# Editing an antibody Fv against a UPF0011 methylase family protein

The target is the tetrapyrrole (corrin-porphyrin) methylase family protein UPF0011, from the Terrabacteria group.

Target sequence: MIQQGDVPLKGEFVILIEGAKANNEISWFDDLSINEHVDHYIQTSQMKPKQAIKKVAEERQLKTNEVYNIYHQIN

Starting heavy (HC) and light (LC) variable domains, each numbered sequentially: VH: EVQLQQPGPVLVKPGASVRMSCKASGYFDPSAFMNWVKQSHGKSLEWIGIILPSNRDTKYNQKFKGKATLTVDTSSSTAYMELNSLTSEDSAVYYCTRIGWDFDDDELKHYWGQGTSVTVSS VL: DVVLTQTPLSLPVNIGDQASISCKSTKSLVKSPEFTNLDWYLQKPGQSPQLLIYLVSNRASGVPDRFSGSGSGTDFTLKISRVEAEDLGVYYCFQSLDPNTFGSGTKLEIK

The predicted pose of the binder on its target:
Amino acid sequence: MIQQGDVPLKGEFVILIEGAKANNEISWFDDLSINEHVDHYIQTSQMKPKQAIKKVAEERQLKTNEVYNIYHQIN
Amino acid sequence: EVQLQQPGPVLVKPGASVRMSCKASGYFDPSAFMNWVKQSHGKSLEWIGIILPSNRDTKYNQKFKGKATLTVDTSSSTAYMELNSLTSEDSAVYYCTRIGWDFDDDELKHYWGQGTSVTVSS
Amino acid sequence: DVVLTQTPLSLPVNIGDQASISCKSTKSLVKSPEFTNLDWYLQKPGQSPQLLIYLVSNRASGVPDRFSGSGSGTDFTLKISRVEAEDLGVYYCFQSLDPNTFGSGTKLEIK
């Protein structure tokens, strides 16, 4: 993780931070459809549908209306 | 409030194509689906398909695959449906409709255009 | 494909009567607990359809409280407690679970 020699204590650490950041952006829901993601919270967390839809929208950085419309109109 | 504006009646010949518009007045929410619905004279409603303006994803009733093509132009707040290879069975009123969730009022609203009457004359 | 069958096809009434319209689905419309994909529309003569009820029992904005929806799974009912002249037209149930389908329609008309 730490490189020696060419950039003492500046550029190399920034590069390592960027690599770790990329790995941390993989989300547990990346392979779920929006419908499966909403159902996860309804089924496992006993959220009401409106609550689950809002939470999914927040986590996916989507508008709540878009998640609602997908959940209501598409399977 | 949103209104969906559709053109007035059109008369077309068999075998031709027609493209009809559905223009939203006010804010065009790209996250609201646009649905298209057919109603032949004296018959029930038939769902044709849906388009999501934000990513242009479409889903069609199997009966209308190859017959109908849905598109949107978000810059003009207009959705389009094209019908090809018209026959007398395509004579109908065609509605556009969309769902809007009003988060201030916490309620679901649907908006319907007034319909475009298409008559395919022999 | 999901088929929605409405009964009756025609419902003649007098103004002030109670009306009841049934919608049966060939498949359960429950998407998840507390989320059932069944809506009701009214098409008045010469007009576009309008939403009355969404998700079985929720009245759309501006819909009078004489309209109520109920049901579960495959069997759904729309009730009008006291029919008014403005309620006449064709009622459709609609499912959005798989894929999207309208019911056969019920015409509410004066006796």

All structures here are computer models, and the effects on binding are predicted from them rather than measured.

## Trial 1

HC Ser31 rests against target Glu66 and hydrogen-bonds through its backbone to target Asn69, while HC Gly100 makes no steady contact. Is there any binding benefit from glycine in place of HC Ser31 and asparagine in place of HC Gly100?

Yes, a large predicted benefit, and this variant becomes the parent for the next edits. HC Gly31 keeps the backbone bond, HC Asn100 hydrogen-bonds to target Asn65 and Asn69, and HC Tyr27 gains a bond to target Lys63. An amide can both donate and accept hydrogen bonds, which plausibly suits the two target asparagines, though neither edit is tested alone.

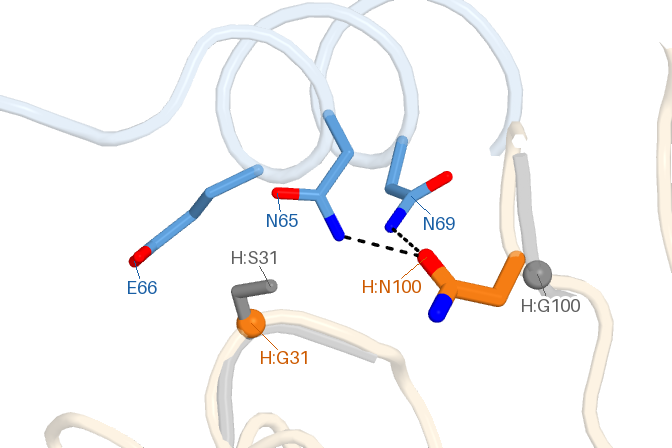
Glycine in place of HC Ser31 and asparagine in place of HC Gly100, with old side chains gray, new ones orange, and target Asn65, Glu66 and Asn69 blue. In every panel, a dashed line is a polar contact in that particular model; some don't hold up in repeat predictions, and the text doesn't count them.

## Trial 2

HC Gly31 offers only its backbone bond to target Asn69. Does a variant with tyrosine in place of HC Gly31 hold the target more tightly?

Seemingly not; its modelled grip loosens, and the parent stays. The tyrosine keeps that bond and lies against target Lys63 and Glu66. Elsewhere, HC Trp101 and Phe103 gain contacts while HC Tyr27, Asp29 and Ile99 lose hydrogen bonds. The bulky ring may force a less favorable fit on the surrounding loops.

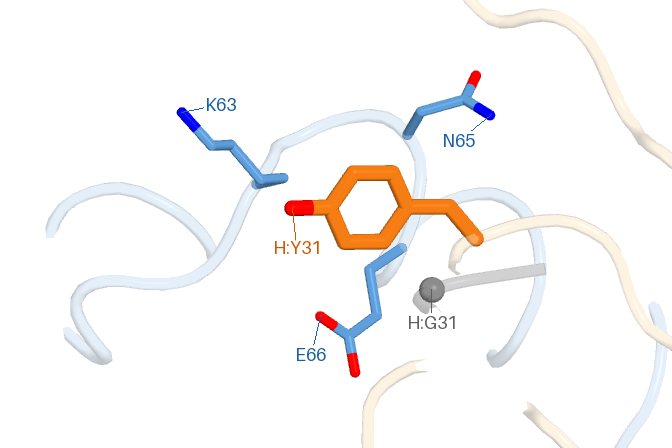
Tyrosine in place of HC Gly31, with target Lys63, Asn65 and Glu66.

## Trial 3

LC Pro33 grazes target Ile42 and Pro49. What is the net effect on binding of lysine in place of LC Pro33?

A predicted net loss, so the edit is dropped. The lysine finds no steady partner, and contacts shift in both chains, with LC Lys31 losing its bond to the backbone of target Ile74. A flexible, positive side chain may be unwelcome near target Lys48 and Lys50.

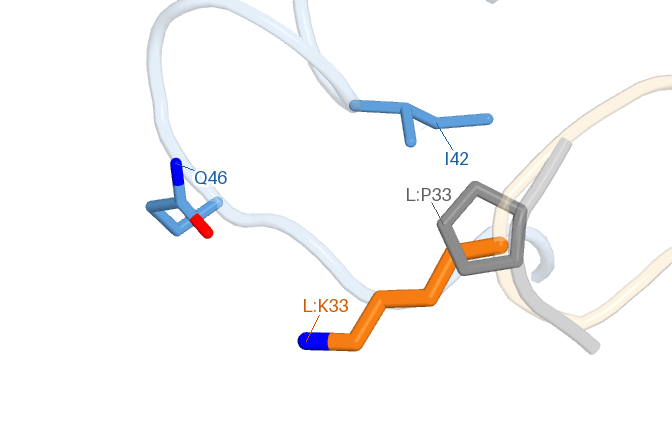
Lysine in place of LC Pro33, with target Ile42 and Gln46.

## Trial 4

HC Gly31 bonds to target Asn69, HC Ser54 bonds to target Glu66, and HC Asn55 has no lasting contact. What is the expected outcome of aspartate in place of HC Gly31, proline in place of HC Ser54 and aspartate in place of HC Asn55?

Probably diminished binding, and the parent is kept. Both hydrogen bonds disappear. HC Asp31 only brushes target Lys63, and the other two new residues make no steady contact. Removing a hydroxyl partner for target Glu66 while adding negative charges nearby could explain the loss, but the blame cannot be divided.

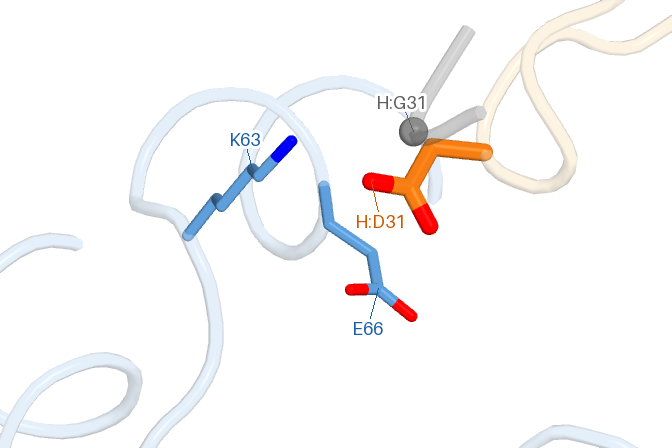
Aspartate in place of HC Gly31, with target Lys63 and Glu66.

## Trial 5

HC Trp101 spreads across target Lys50, Thr64, Asn65 and Tyr68, and its backbone bonds to target Asn69. Does binding benefit from isoleucine in place of HC Trp101?

Yes, a benefit is predicted, and this becomes the parent. Isoleucine keeps the backbone bond and nestles against target Tyr68 and His72. HC Phe103 now packs against target Lys50 and Ile53 and adds a backbone bond to that lysine. The smaller hydrophobic residue seems to let its neighbor settle in, outweighing hydrogen bonds lost from HC Tyr27, Asp29 and Gly31.

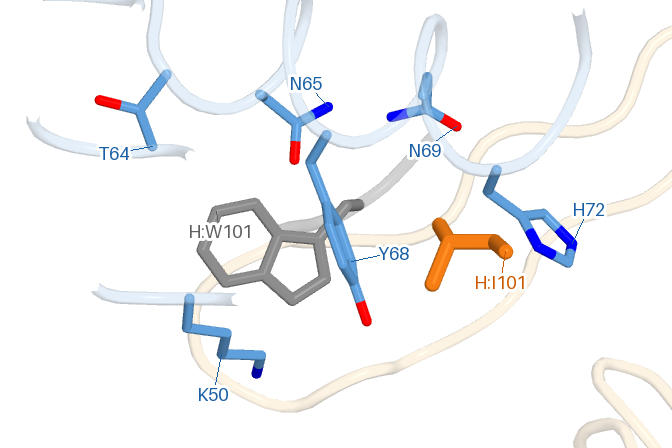
Isoleucine in place of HC Trp101, with target Lys50, Thr64, Asn65, Tyr68, Asn69 and His72.

## Trial 6

HC Phe103 sits among target Lys50, Ile53, Thr64, Asn65 and Tyr68, with backbone bonds to the lysine and asparagine. LC Leu97 makes a backbone bond to target Asn75, and framework residue LC Tyr54 has no steady target contact. Do tryptophan in place of HC Phe103, alanine in place of LC Tyr54 and arginine in place of LC Leu97 tighten the hold?

Seemingly not; the predicted grip loosens greatly, and none is kept. HC Trp103 reaches target Lys54 but leaves target Asn65 and Tyr68 and loses its backbone bonds. LC Arg97 merely skims target Asn75. The larger ring may fit poorly, although the lost LC bond or weakened framework support could also be responsible.

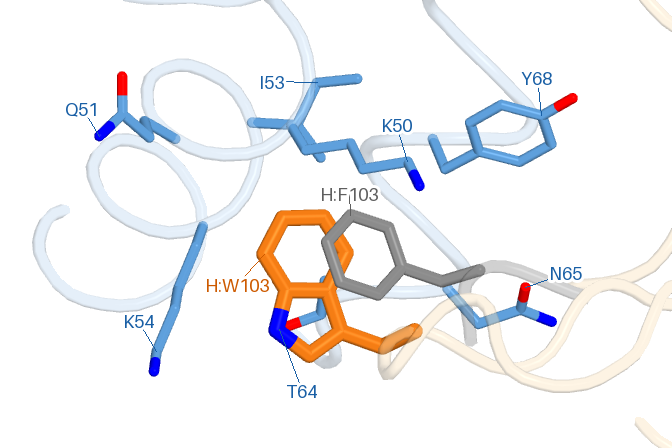
Tryptophan in place of HC Phe103, with target Lys50, Gln51, Ile53, Lys54, Thr64, Asn65 and Tyr68.

## Trial 7

HC Ile99 bonds through its backbone to target Gln73, and HC Asn100 bonds to target Asn65 and Asn69. What is the net effect of tyrosines in place of both HC Ile99 and HC Asn100?

Essentially no net effect is predicted, so the parent stands. HC Tyr99 keeps the backbone bond and adds packing against target Gln73. HC Tyr100 lies against both target asparagines but bonds only to Asn65. The added packing may roughly repay the lost hydrogen bond.

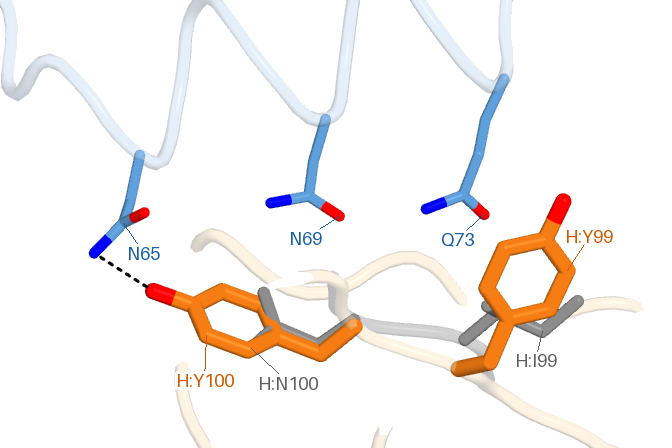
Tyrosines in place of HC Ile99 and Asn100, with target Asn65, Asn69 and Gln73.

## Trial 8

HC Pro30 has no regular contact with the target. What binding outcome is expected from serine in place of HC Pro30?

Probably unchanged binding, and proline stays. The serine meets target Glu66, but a small contact without a hydrogen bond presumably adds little.

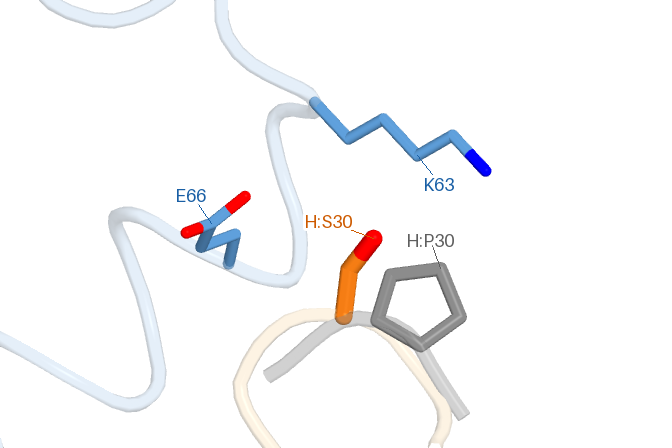
Serine in place of HC Pro30, with target Lys63 and Glu66.

## Trial 9

HC Leu52 presses against target Ile70, while HC Asp102 lightly touches target Asn65 and Tyr68. Is there any benefit from asparagine in place of HC Leu52 and alanine in place of HC Asp102?

None. The pair is a large predicted liability and is discarded. HC Asn52 loses hold of target Ile70, and HC Ser54 loses its bond to target Glu66. HC Ala102 keeps the same faint contacts. A polar amide is probably a poor cover for the target's isoleucine, but the aspartate may also matter by shaping its own loop.

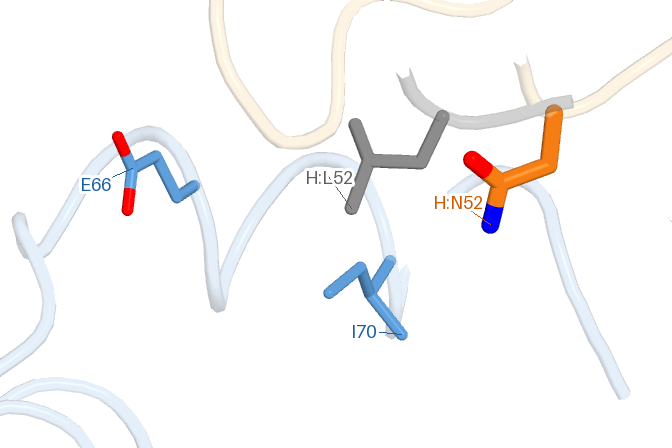
Asparagine in place of HC Leu52, with target Glu66 and Ile70.

## Trial 10

LC Phe35 lies against target Pro49 and Tyr71. Does the variant with tyrosine in place of LC Phe35 hold on more tightly?

Seemingly not; its computed grip stays similar, and the parent is retained. Tyrosine preserves both contacts and also reaches target Tyr68. The shared aromatic ring likely does the work, since the hydroxyl gains no hydrogen bond to the target.

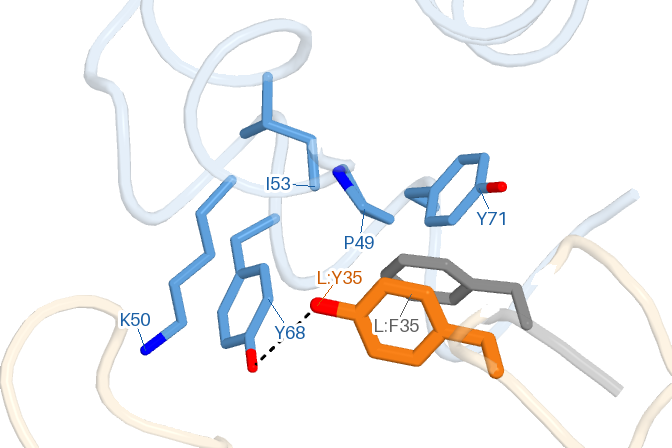
Tyrosine in place of LC Phe35, with target Pro49, Lys50, Ile53, Tyr68 and Tyr71.

## Trial 11

HC Ile101 contacts target Tyr68 and His72 and makes a backbone bond to target Asn69. LC Phe35 covers target Pro49 and Tyr71. What is the net effect of asparagine in place of HC Ile101 and tryptophan in place of LC Phe35?

A net loss in predicted binding, so neither is kept. HC Asn101 adds bonds to target Asn65 and Asn69 but leaves target His72, while LC Trp35 extends to target Ile53, Tyr68 and His72. Meanwhile, HC Asn100 loses its bond to target Asn65, and HC Asp106 its bond to target Tyr68. The new contacts may displace better ones, and burying an amide carries a cost in shed water. Either edit could be responsible.

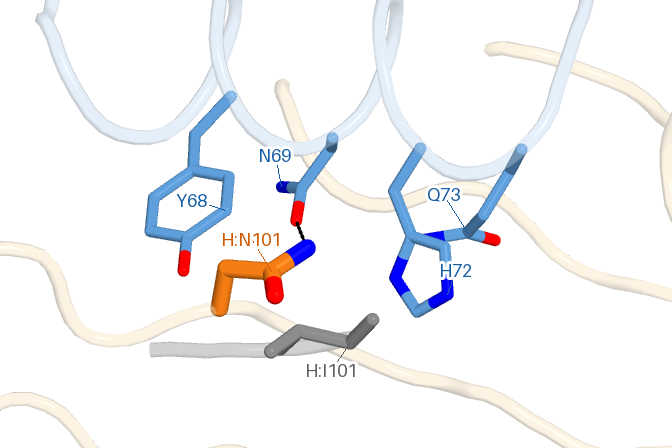
Asparagine in place of HC Ile101, with target Tyr68, Asn69, His72 and Gln73.

## Trial 12

HC Phe33 rests on target Asn69, Ile70, Gln73 and Ile74, whereas HC Asn55 and Asp105 lack steady contacts. What is the expected outcome of leucine in place of HC Phe33, leucine in place of HC Asn55 and threonine in place of HC Asp105?

Probably improved binding, and all three edits pass into the parent. HC Leu33 keeps the old contacts except target Ile74, HC Leu55 grazes target Glu66, and HC Thr105 remains unengaged. LC Asn100 gains a bond to the backbone of target Gln73. The smaller HC Leu33 might make room for that bond, but no single edit can be credited.

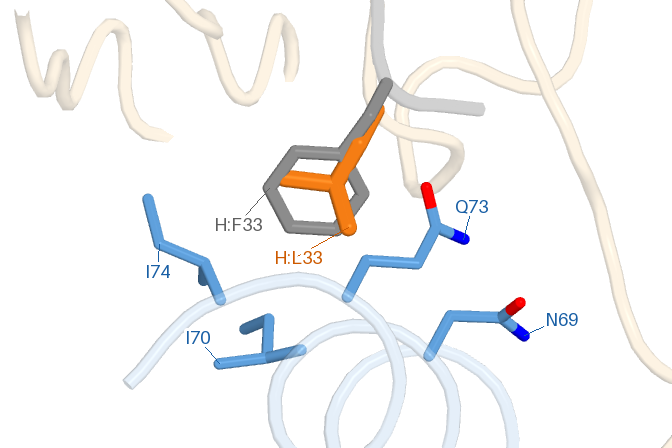
Leucine in place of HC Phe33, with target Asn69, Ile70, Gln73 and Ile74.

## Trial 13

HC Leu55 just reaches target Glu66. Is there any binding benefit from arginine in place of HC Leu55?

No benefit and no harm are predicted, so leucine stays. The arginine brushes target Leu62 and Glu66 without forming a salt bridge, perhaps because it remains mostly in solvent. New bonds from LC Lys31 and Ser96 to target Asn75 bring no evident gain.

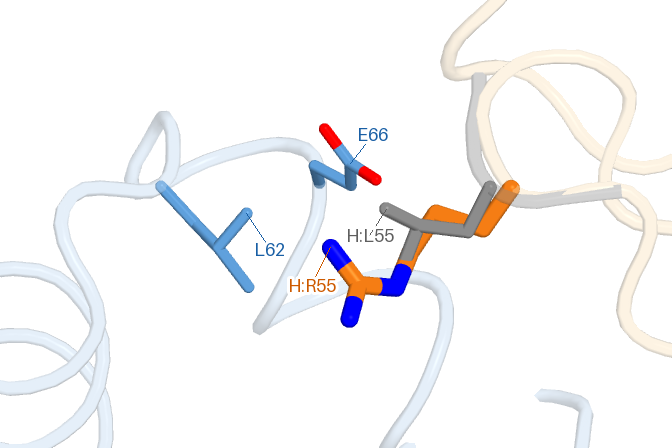
Arginine in place of HC Leu55, with target Leu62 and Glu66.

## Trial 14

HC Pro30 and Asp57 have no steady target partners, and LC Pro33 now leans on target Ile42. Do serine in place of HC Pro30, isoleucine in place of HC Asp57 and glutamate in place of LC Pro33 give a tighter hold?

Seemingly not; the modelled grip is much the same, and the parent carries on. HC Ser30 makes no steady contact, HC Ile57 skims target Ile34, Ile70 and Ile74, and LC Glu33 grazes target Lys48 and Pro49. HC Leu33 and Leu55 gain packing, while the LC loses some contacts with target Tyr71 and His72. These shifts may cancel out.

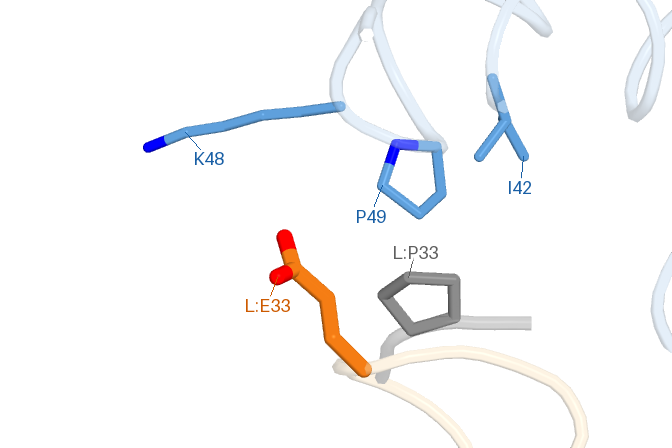
Glutamate in place of LC Pro33, with target Ile42, Lys48 and Pro49.

## Trial 15

HC Asp102 brushes target Asn65 and Tyr68, LC Pro33 rests on target Ile42, and LC Glu34 grazes target Pro49. What is the net effect of proline in place of HC Asp102, glutamate in place of LC Pro33 and glycine in place of LC Glu34?

A large predicted net loss, and the parent remains. HC Pro102 keeps the faint contacts, LC Glu33 settles against target Pro49, and LC Gly34 has no steady partner. HC Asp106 loses both its salt bridge to target Lys50 and its bond to target Tyr68. Because LC Glu33 is tolerated in trial 14, suspicion falls on the new proline and glycine, either of which could reshape a loop.

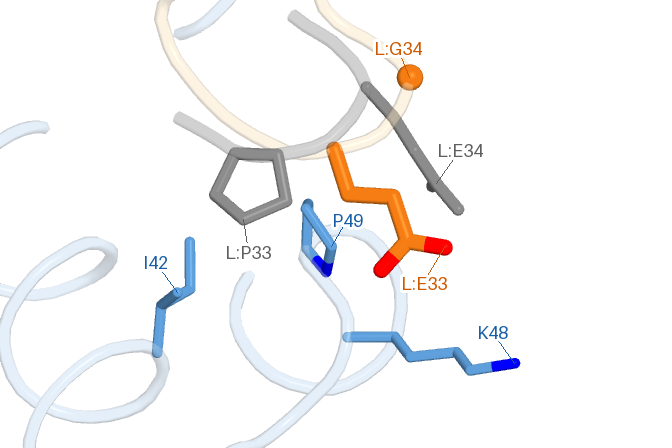
Glutamate in place of LC Pro33 and glycine in place of LC Glu34, with target Ile42, Lys48 and Pro49.

## What the target favors

The best design comes from trial 12 and is predicted to bind far better than the start. Its edits are HC Gly31, Leu33, Leu55, Asn100, Ile101 and Thr105.

Final sequence: VH: EVQLQQPGPVLVKPGASVRMSCKASGYFDPGALMNWVKQSHGKSLEWIGIILPSLRDTKYNQKFKGKATLTVDTSSSTAYMELNSLTSEDSAVYYCTRINIDFDTDELKHYWGQGTSVTVSS VL: DVVLTQTPLSLPVNIGDQASISCKSTKSLVKSPEFTNLDWYLQKPGQSPQLLIYLVSNRASGVPDRFSGSGSGTDFTLKISRVEAEDLGVYYCFQSLDPNTFGSGTKLEIK

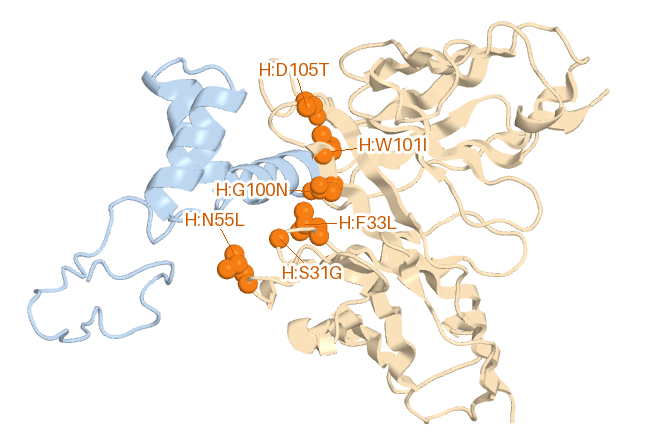
The final complex, with the target pale blue, the binder pale orange and side chains that differ from the start as orange spheres.

The predictions favor a close fit along the target's helix from Thr64 to Gln73, carried largely by the third HC loop. HC Asn100 offers hydrogen bonds to target Asn65 and Asn69, and the compact, hydrophobic HC Ile101 meets target Tyr68 and His72. HC Phe103 lays its ring against target Ile53 and Tyr68, and the acidic HC Asp106 pairs with target Lys50.

Around this core, the models favor nonpolar HC Leu33 and Leu52 over target Ile70, and the HC Ser54 hydroxyl beside target Glu66. LC Lys31 and Ser32 supply hydrogen bonds at target Tyr71, and either phenylalanine or tyrosine at LC position 35 covers target Pro49 and Tyr71. HC positions 30 and 55 appear more tolerant.

The predictions disfavor tyrosine at HC 31, tryptophan at HC 101 and lysine at LC 33. With less certainty, because the edits come in groups, they also argue against enlarging HC Phe103, making HC 52 or 101 polar, replacing HC Asp102, or adding acidic residues near target Glu66. Extra bulk and extra contacts do not reliably improve predicted binding, especially when they disturb neighbors that already fit.